The target is the single-stranded DNA-binding protein of Priestia aryabhattai.

Target sequence: MAIITVCGNVGNAEFRYSPNGHPVLTVSIADKRWNFKDEKEETYWIRAVWFGERAEKLANSIPKAKVISVTGKEAYKIYEGKIDRSIDPLDHTILQFKANDDTSPRNDTNQQQEESYPPPSDKDIPFL

Starting minibinder sequence: GYLKYAEKILKKYKNLIPKKQLKNFKKEIKLLKKVKFSKKDRRKVRRQLKRAKKKEKKYPIAAAALIINPALNILN

Folding the sequences together gives this model.
């Protein structure tokens, strides 16, 4: 049994009830890795799956995440020569939410599009 | 009946539902409007409507799925 932590961008997220009536939340996470040989970033997808009432609850929040960290039991299968990676979550942390620029709620949304950009102040720490 | 409630939920909570899943739910509702269910299957779907209304406040996305997914599973 391997316990891993994967941190990455949330790709596809879907909540459904299985044919047996069980709640299922399925989320793809981009495991981005640097390829030193080709000097480029490569993306390896991993599928996180929640079940039950926990899936029903998290369907309100995790699909809104831009960046998530998930800790859990790693699993993979080899199917037709390809690796199908999954994680059975023990814990998660939403590190960043998606910008709310196109879903203007009834609330105060006048800064929604401007907040899609990081603040320019501090110039980020110029640093070692 | 039950599809009108599903449409209402999708409108009320559209900001909580991922855009891709919202689009898929709308397509699935369109398919379900064309289906004539047996009396037995209509009773099953109506039971899920009651469950969905209880879940709406706390789990709005699950409420929509409770109406749509069981009806689609009947179609296979």

Every structure and binding outcome here is computed, not measured.

## Variant 1: N15Q, N69Y

Is the N15Q, N69Y variant a gain, a loss or neutral for binding? A predicted loss. In the starting design, binder Asn15 has no lasting contact, while Asn69 lies against the target's Arg16 and Tyr17 and hydrogen-bonds to the Tyr17 backbone. The variant cannot be placed reliably. Tyrosine may be too large for that backbone bond, but neither edit is tested alone.

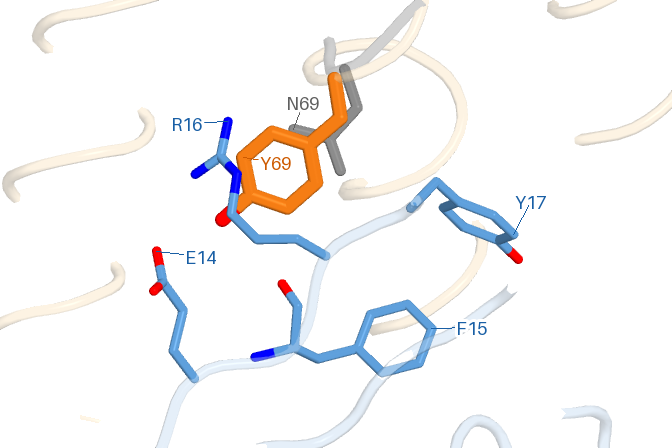
N69Y near target Arg16 and Tyr17, overlaid on the earlier pose, with the old side chain gray, the new one orange and target residues blue. These views use one predicted model apiece and draw its polar contacts as dashes; a bond that most other predictions lack is treated as absent in the text.

## Variant 2: N24E, I61Y

Do N24E and I61Y make the association less stable? No, it is predicted to become far more stable. Binder Tyr61, in helix 4, keeps isoleucine's contacts with target Phe15 and Ala59, reaches Pro63 and hydrogen-bonds to the Phe15 backbone. Binder Leu16 also gains contact with target Asn60. Glu24 replaces an unengaged asparagine and sits near the target's like-charged Glu14, so tyrosine seems the likelier contributor. Both edits carry forward into the current lead.

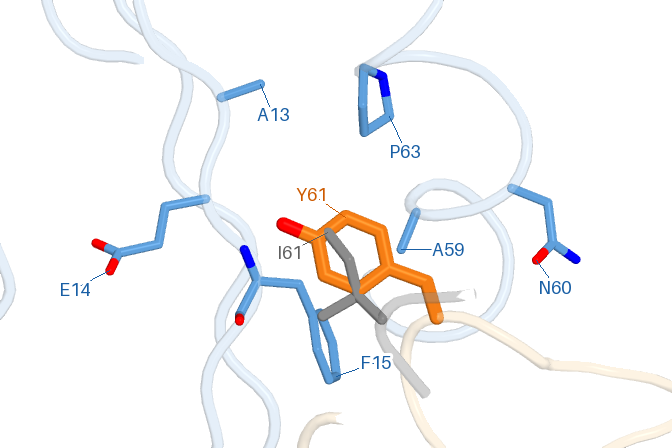
I61Y beside target Phe15, Ala59 and Pro63.

## Variant 3: Y61L

Does Y61L outperform the current lead at binding? No, it is predicted to fall far short. Leucine retains only the contact with target Phe15, losing the backbone hydrogen bond, Ala59 and Pro63. Binder Gln21 gains contact with Phe15, but Tyr59 lets go of target Glu53. This single edit suggests that hydrophobicity is not enough: tyrosine's reach and hydroxyl appear to matter.

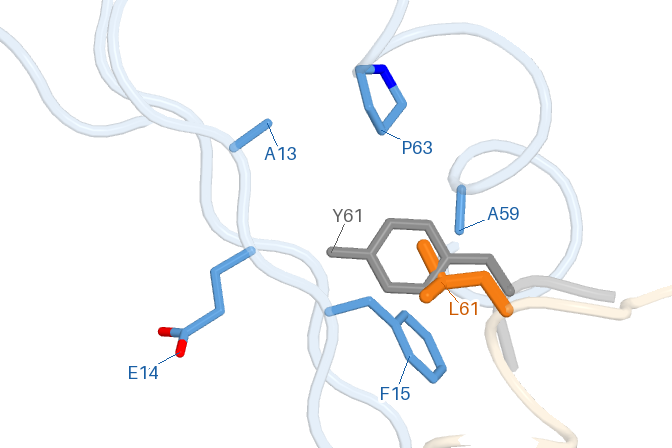
Y61L with target Phe15, Ala59 and Pro63.

## Variant 4: Q21Y, L66D, N69F

What is the call on Q21Y, L66D and N69F: keep, cut or indifferent? Cut; predicted binding worsens sharply. In the current lead, Gln21 and Asn69 hydrogen-bond to the target backbone at Phe15 and Tyr17 respectively, and Leu66 rests against Tyr17. No dependable binding arrangement emerges. Swapping both amides for rings and charging a hydrophobic contact could each contribute.

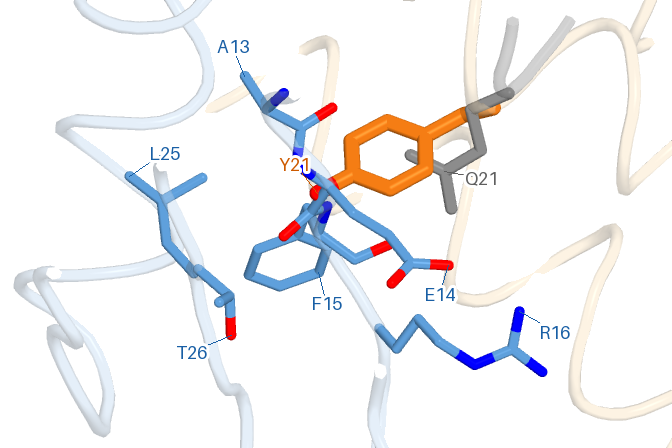
Q21Y near target Glu14, Phe15 and Arg16, overlaid on the earlier pose.

## Variant 5: Y61H, N73Y

Do Y61H and N73Y amount to a gain, a loss or no change? A large predicted loss. The edits replace Tyr61 and, further along helix 4, Asn73, which touches target Pro19. The variant's placement is uncertain. Histidine may be too short to reproduce tyrosine's backbone bond, though N73Y could share the blame.

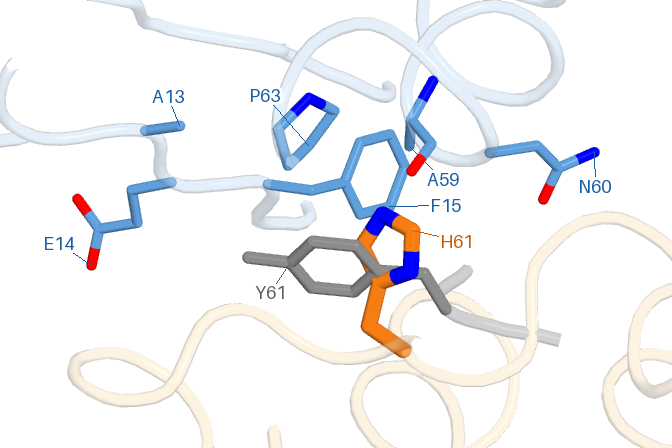
Y61H near target Phe15, Ala59 and Pro63, overlaid on the earlier pose.

## Variant 6: L16Q, P18A, L72I

Do L16Q, P18A and L72I destabilize the complex? Yes, the modelled association is less stable. Binder Gln16 only grazes target Asn60 and Lys64, where leucine sat snugly. Ala18 keeps proline's contact with target Pro63 but trades Ala13 for Lys64, and position 72 stays marginal to target Arg16. Despite new contacts elsewhere, binder Tyr61 loses its backbone bond and Pro63, which may explain the decline.

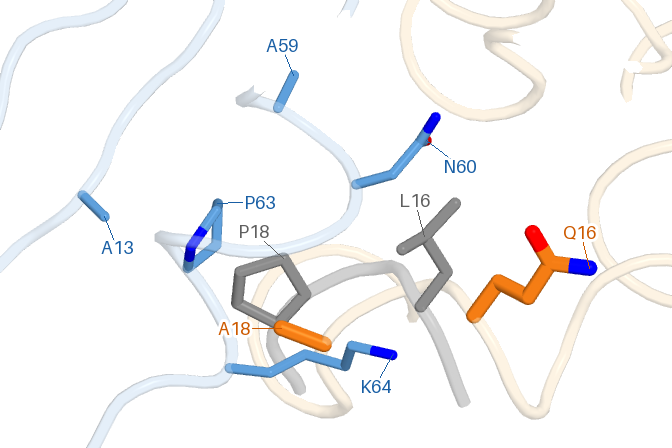
L16Q and P18A beside target Ala13, Asn60, Pro63 and Lys64.

## Variant 7: E28L, A62Y, N73K

Does the E28L, A62Y, N73K variant bind better than the current lead? No, it is expected to do much worse. Binder Glu28 forms a salt bridge with target Arg16, Ala62 fits against Phe15 and Glu56, and Asn73 meets Pro19. The variant yields no trustworthy complex. Leucine cannot form that bridge and tyrosine may crowd alanine's space, but the effects cannot be separated.

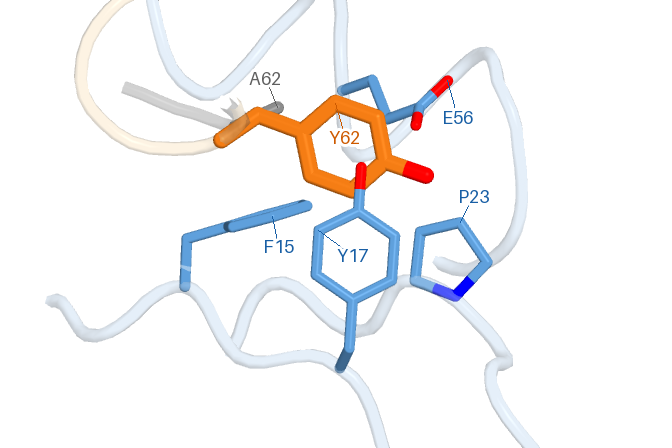
A62Y near target Phe15, Tyr17 and Glu56, overlaid on the earlier pose.

## Variant 8: K55Q

Should K55Q be kept or cut, or does it not matter? Cut; computed binding worsens. Binder Lys55, in helix 3, forms a salt bridge with target Glu56. Glutamine instead hydrogen-bonds to Glu56 and Tyr17. These neutral bonds apparently do not make up for the lost charge pairing.

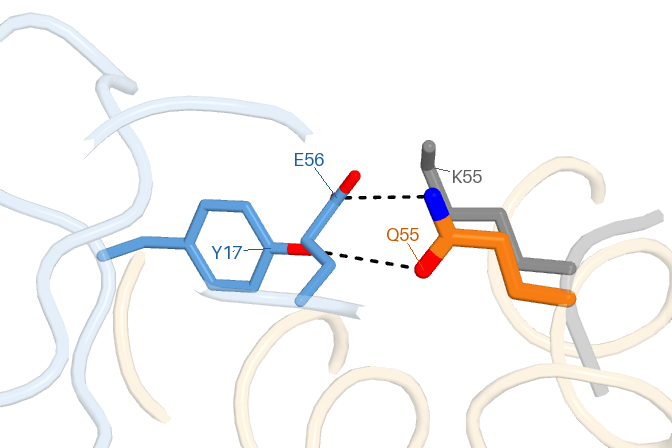
K55Q with target Tyr17 and Glu56.

## Variant 9: K20R, F25Q, L66G

Gain, loss or neutral for K20R, F25Q and L66G? A heavy loss, by prediction. Binder Lys20 and Phe25 only brush target Asn12 and Phe15 respectively, while Leu66 leans on Tyr17. The variant's position is unresolved. Glycine removes a contacting side chain and may loosen helix 4, while losing Phe25 could disturb the binder's fold.

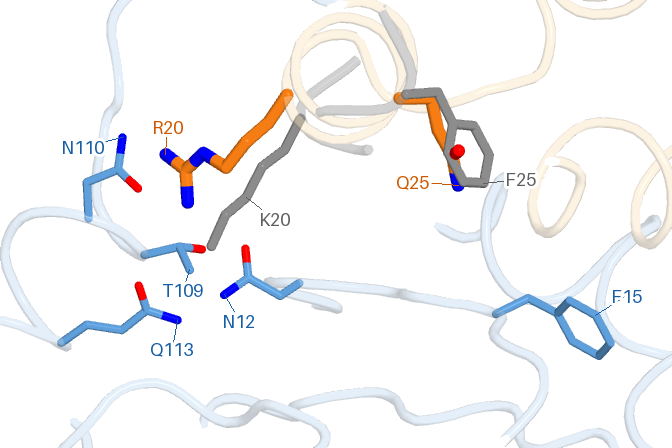
K20R and F25Q with target Asn12 and Phe15, overlaid on the earlier pose.

## Variant 10: N15M, P18S, L72K

Do N15M, P18S and L72K weaken the association? Yes, markedly so in the prediction. Binder Asn15 and Leu72 are peripheral, skimming target Lys64 and Arg16 respectively, whereas Pro18 nestles against Ala13 and Pro63. The variant has no reliable docking. Serine might loosen the binder's loop, or Lys72 might repel Arg16.

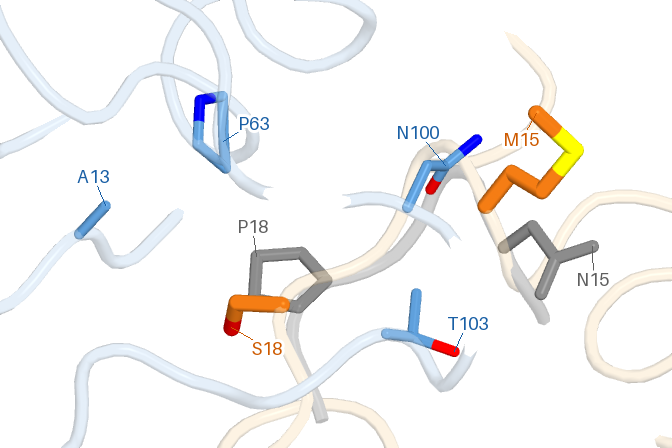
P18S and N15M with target Ala13 and Pro63.

## Variant 11: N15V, A65L

Does the N15V, A65L variant beat the current lead? No, its predicted binding is far poorer. Binder Asn15 hardly reaches target Lys64, but Ala65 lies against both Phe15 and Tyr17. The resulting complex is too uncertain to interpret. Leucine may hold helix 4 away from those rings, although valine's part is unknown.

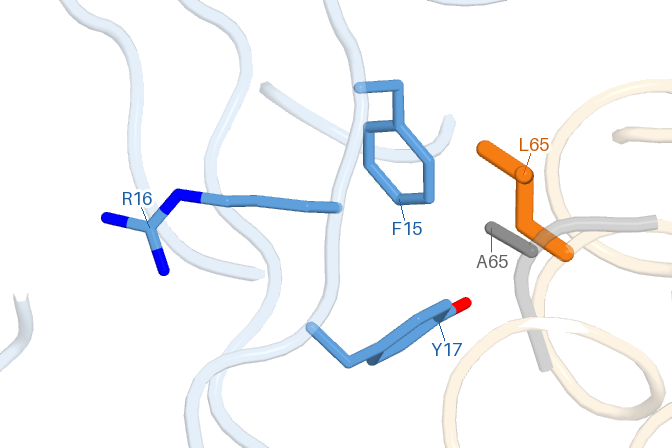
A65L beside target Phe15, Arg16 and Tyr17.

## Variant 12: P60L

Keep, cut or indifferent on P60L? Cut; modelled binding drops steeply. Binder Pro60 makes only glancing contact with target Asn60, and the leucine variant cannot be positioned with confidence. That faint contact does not explain the result. Proline may instead shape the start of helix 4, just before Tyr61.

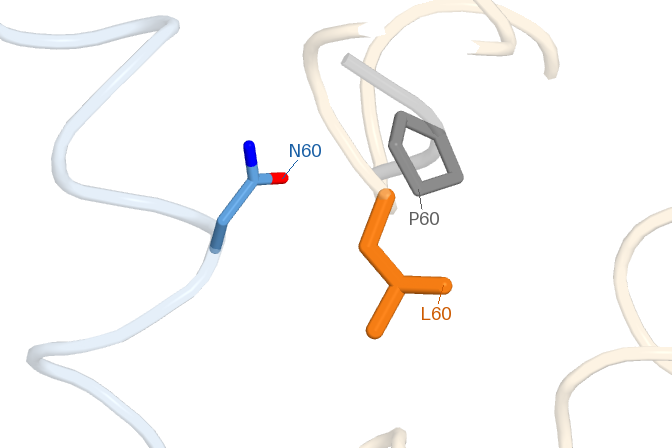
P60L near target Asn60, overlaid on the earlier pose.

## Variant 13: K19R, Y61G, L66Y

Do K19R, Y61G and L66Y count as a gain, a loss or neutral? A large computed loss. Binder Lys19 merely skims target Asp102 and Thr103, while Tyr61 and Leu66 engage Phe15 and Tyr17 respectively. No convincing binding mode appears. Removing Tyr61's whole side chain is a plausible cause, consistent with Y61L, but it is not isolated here.

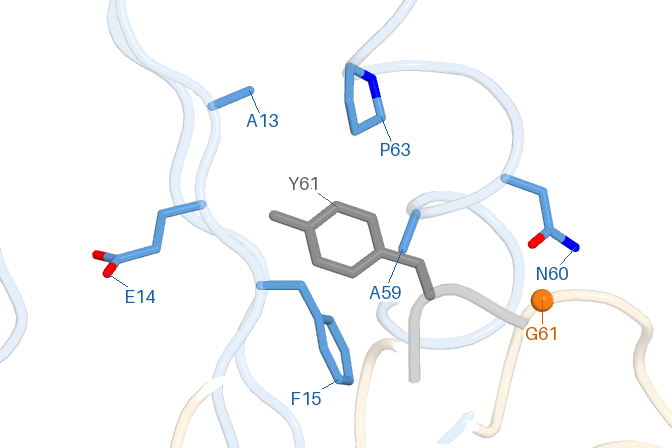
Y61G near target Phe15, Ala59 and Pro63, overlaid on the earlier pose.

## Variant 14: L66F

Does L66F make the complex less stable? No, predicted stability rises. Like leucine, binder Phe66 rests against target Tyr17, perhaps benefiting from ring-to-ring contact. Meanwhile, target Arg16 switches its salt bridge from binder Glu28 to Glu24, and Asn73 leaves target Pro19, so the benefit may not be purely local. L66F joins the current lead.

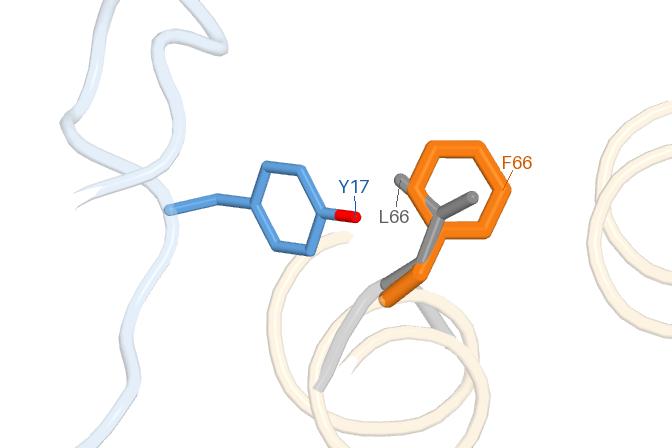
L66F beside target Tyr17.

## Variant 15: N69T

Does N69T outperform the current lead? No, they are predicted to bind about equally. In this lead, binder Asn69 only grazes target Arg16, and threonine makes no persistent contact. There seems to be little to lose, and Asn69 stays.

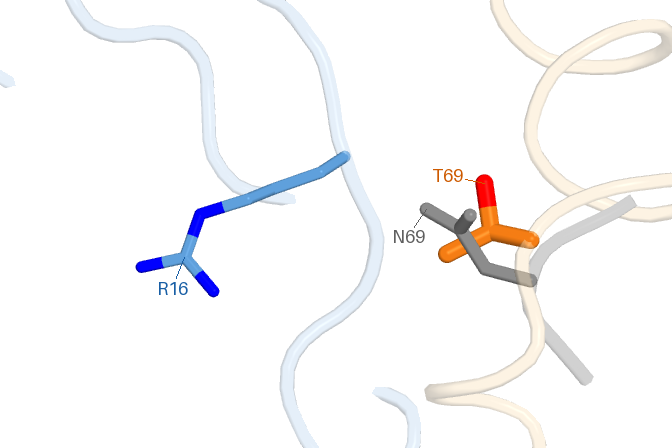
N69T near target Arg16.

## Variant 16: K4S, F66L, N69D

What is the call on K4S, F66L and N69D? Keep; predicted binding improves. Binder position 4 is unengaged before and after, and the restored Leu66 still meets target Tyr17. Where asparagine hardly engaged, Asp69 sits against target Arg16 and Tyr17, forming a salt bridge with the arginine and a hydrogen bond to the tyrosine's backbone. Binder Phe25 and Glu28 also engage Arg16, and Ala62 regains Tyr17. Aspartate's charge is the likeliest explanation, though no variant isolates it. All three edits carry forward.

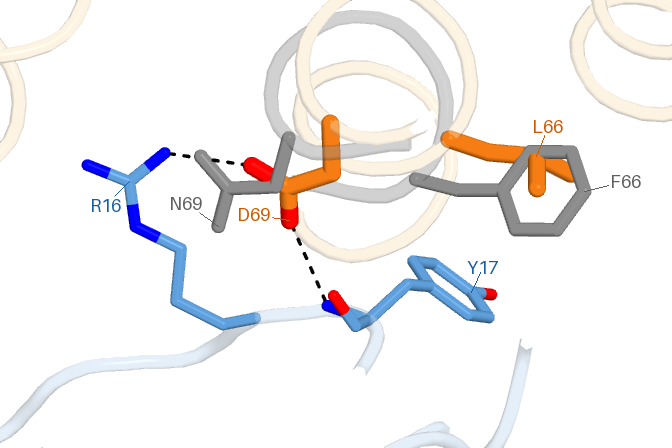
N69D and F66L beside target Arg16 and Tyr17, with the old binder overlaid on the new pose.

## The resulting design

Variant 16 is the best overall, differing from the start by K4S, N24E, I61Y and N69D. Its interface is confidently modelled, and its predicted binding is far better than the starting design's.

Final sequence: GYLSYAEKILKKYKNLIPKKQLKEFKKEIKLLKKVKFSKKDRRKVRRQLKRAKKKEKKYPYAAAALIIDPALNILN

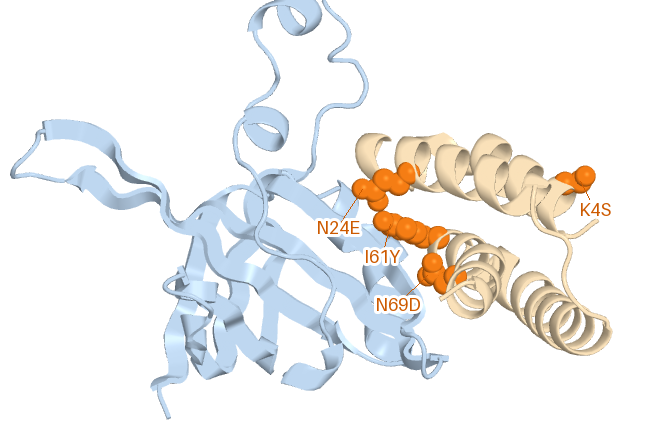
The whole final complex, with the target pale blue, the binder pale orange and side chains that differ from the start as orange spheres.

## What this target wants

The predictions favor a binder that covers the target's Phe15–Tyr17 strand and the nearby helical surface from Glu53 to Lys64. Tyrosine at binder position 61 is the best-supported choice, spanning target Phe15, Ala59 and Pro63 while bonding to the backbone. Binder Gln21 and Asp69 also hydrogen-bond to that strand's backbone.

They favor complementary charges too: binder Glu24, Glu28 and Asp69 around target Arg16, and Lys55 opposite target Glu56. Binder position 66 suits leucine or phenylalanine against Tyr17, with phenylalanine ahead in the only direct comparison. Binder Leu16, Pro18 and Tyr59 supply contacts along the helical surface.

The predictions argue against shortening Tyr61, neutralizing Lys55 or replacing Pro60 with leucine. More tentatively, because these edits came with others, they favor keeping Ala62 and Ala65 small and avoiding aromatic rings at binder positions 21 and 69.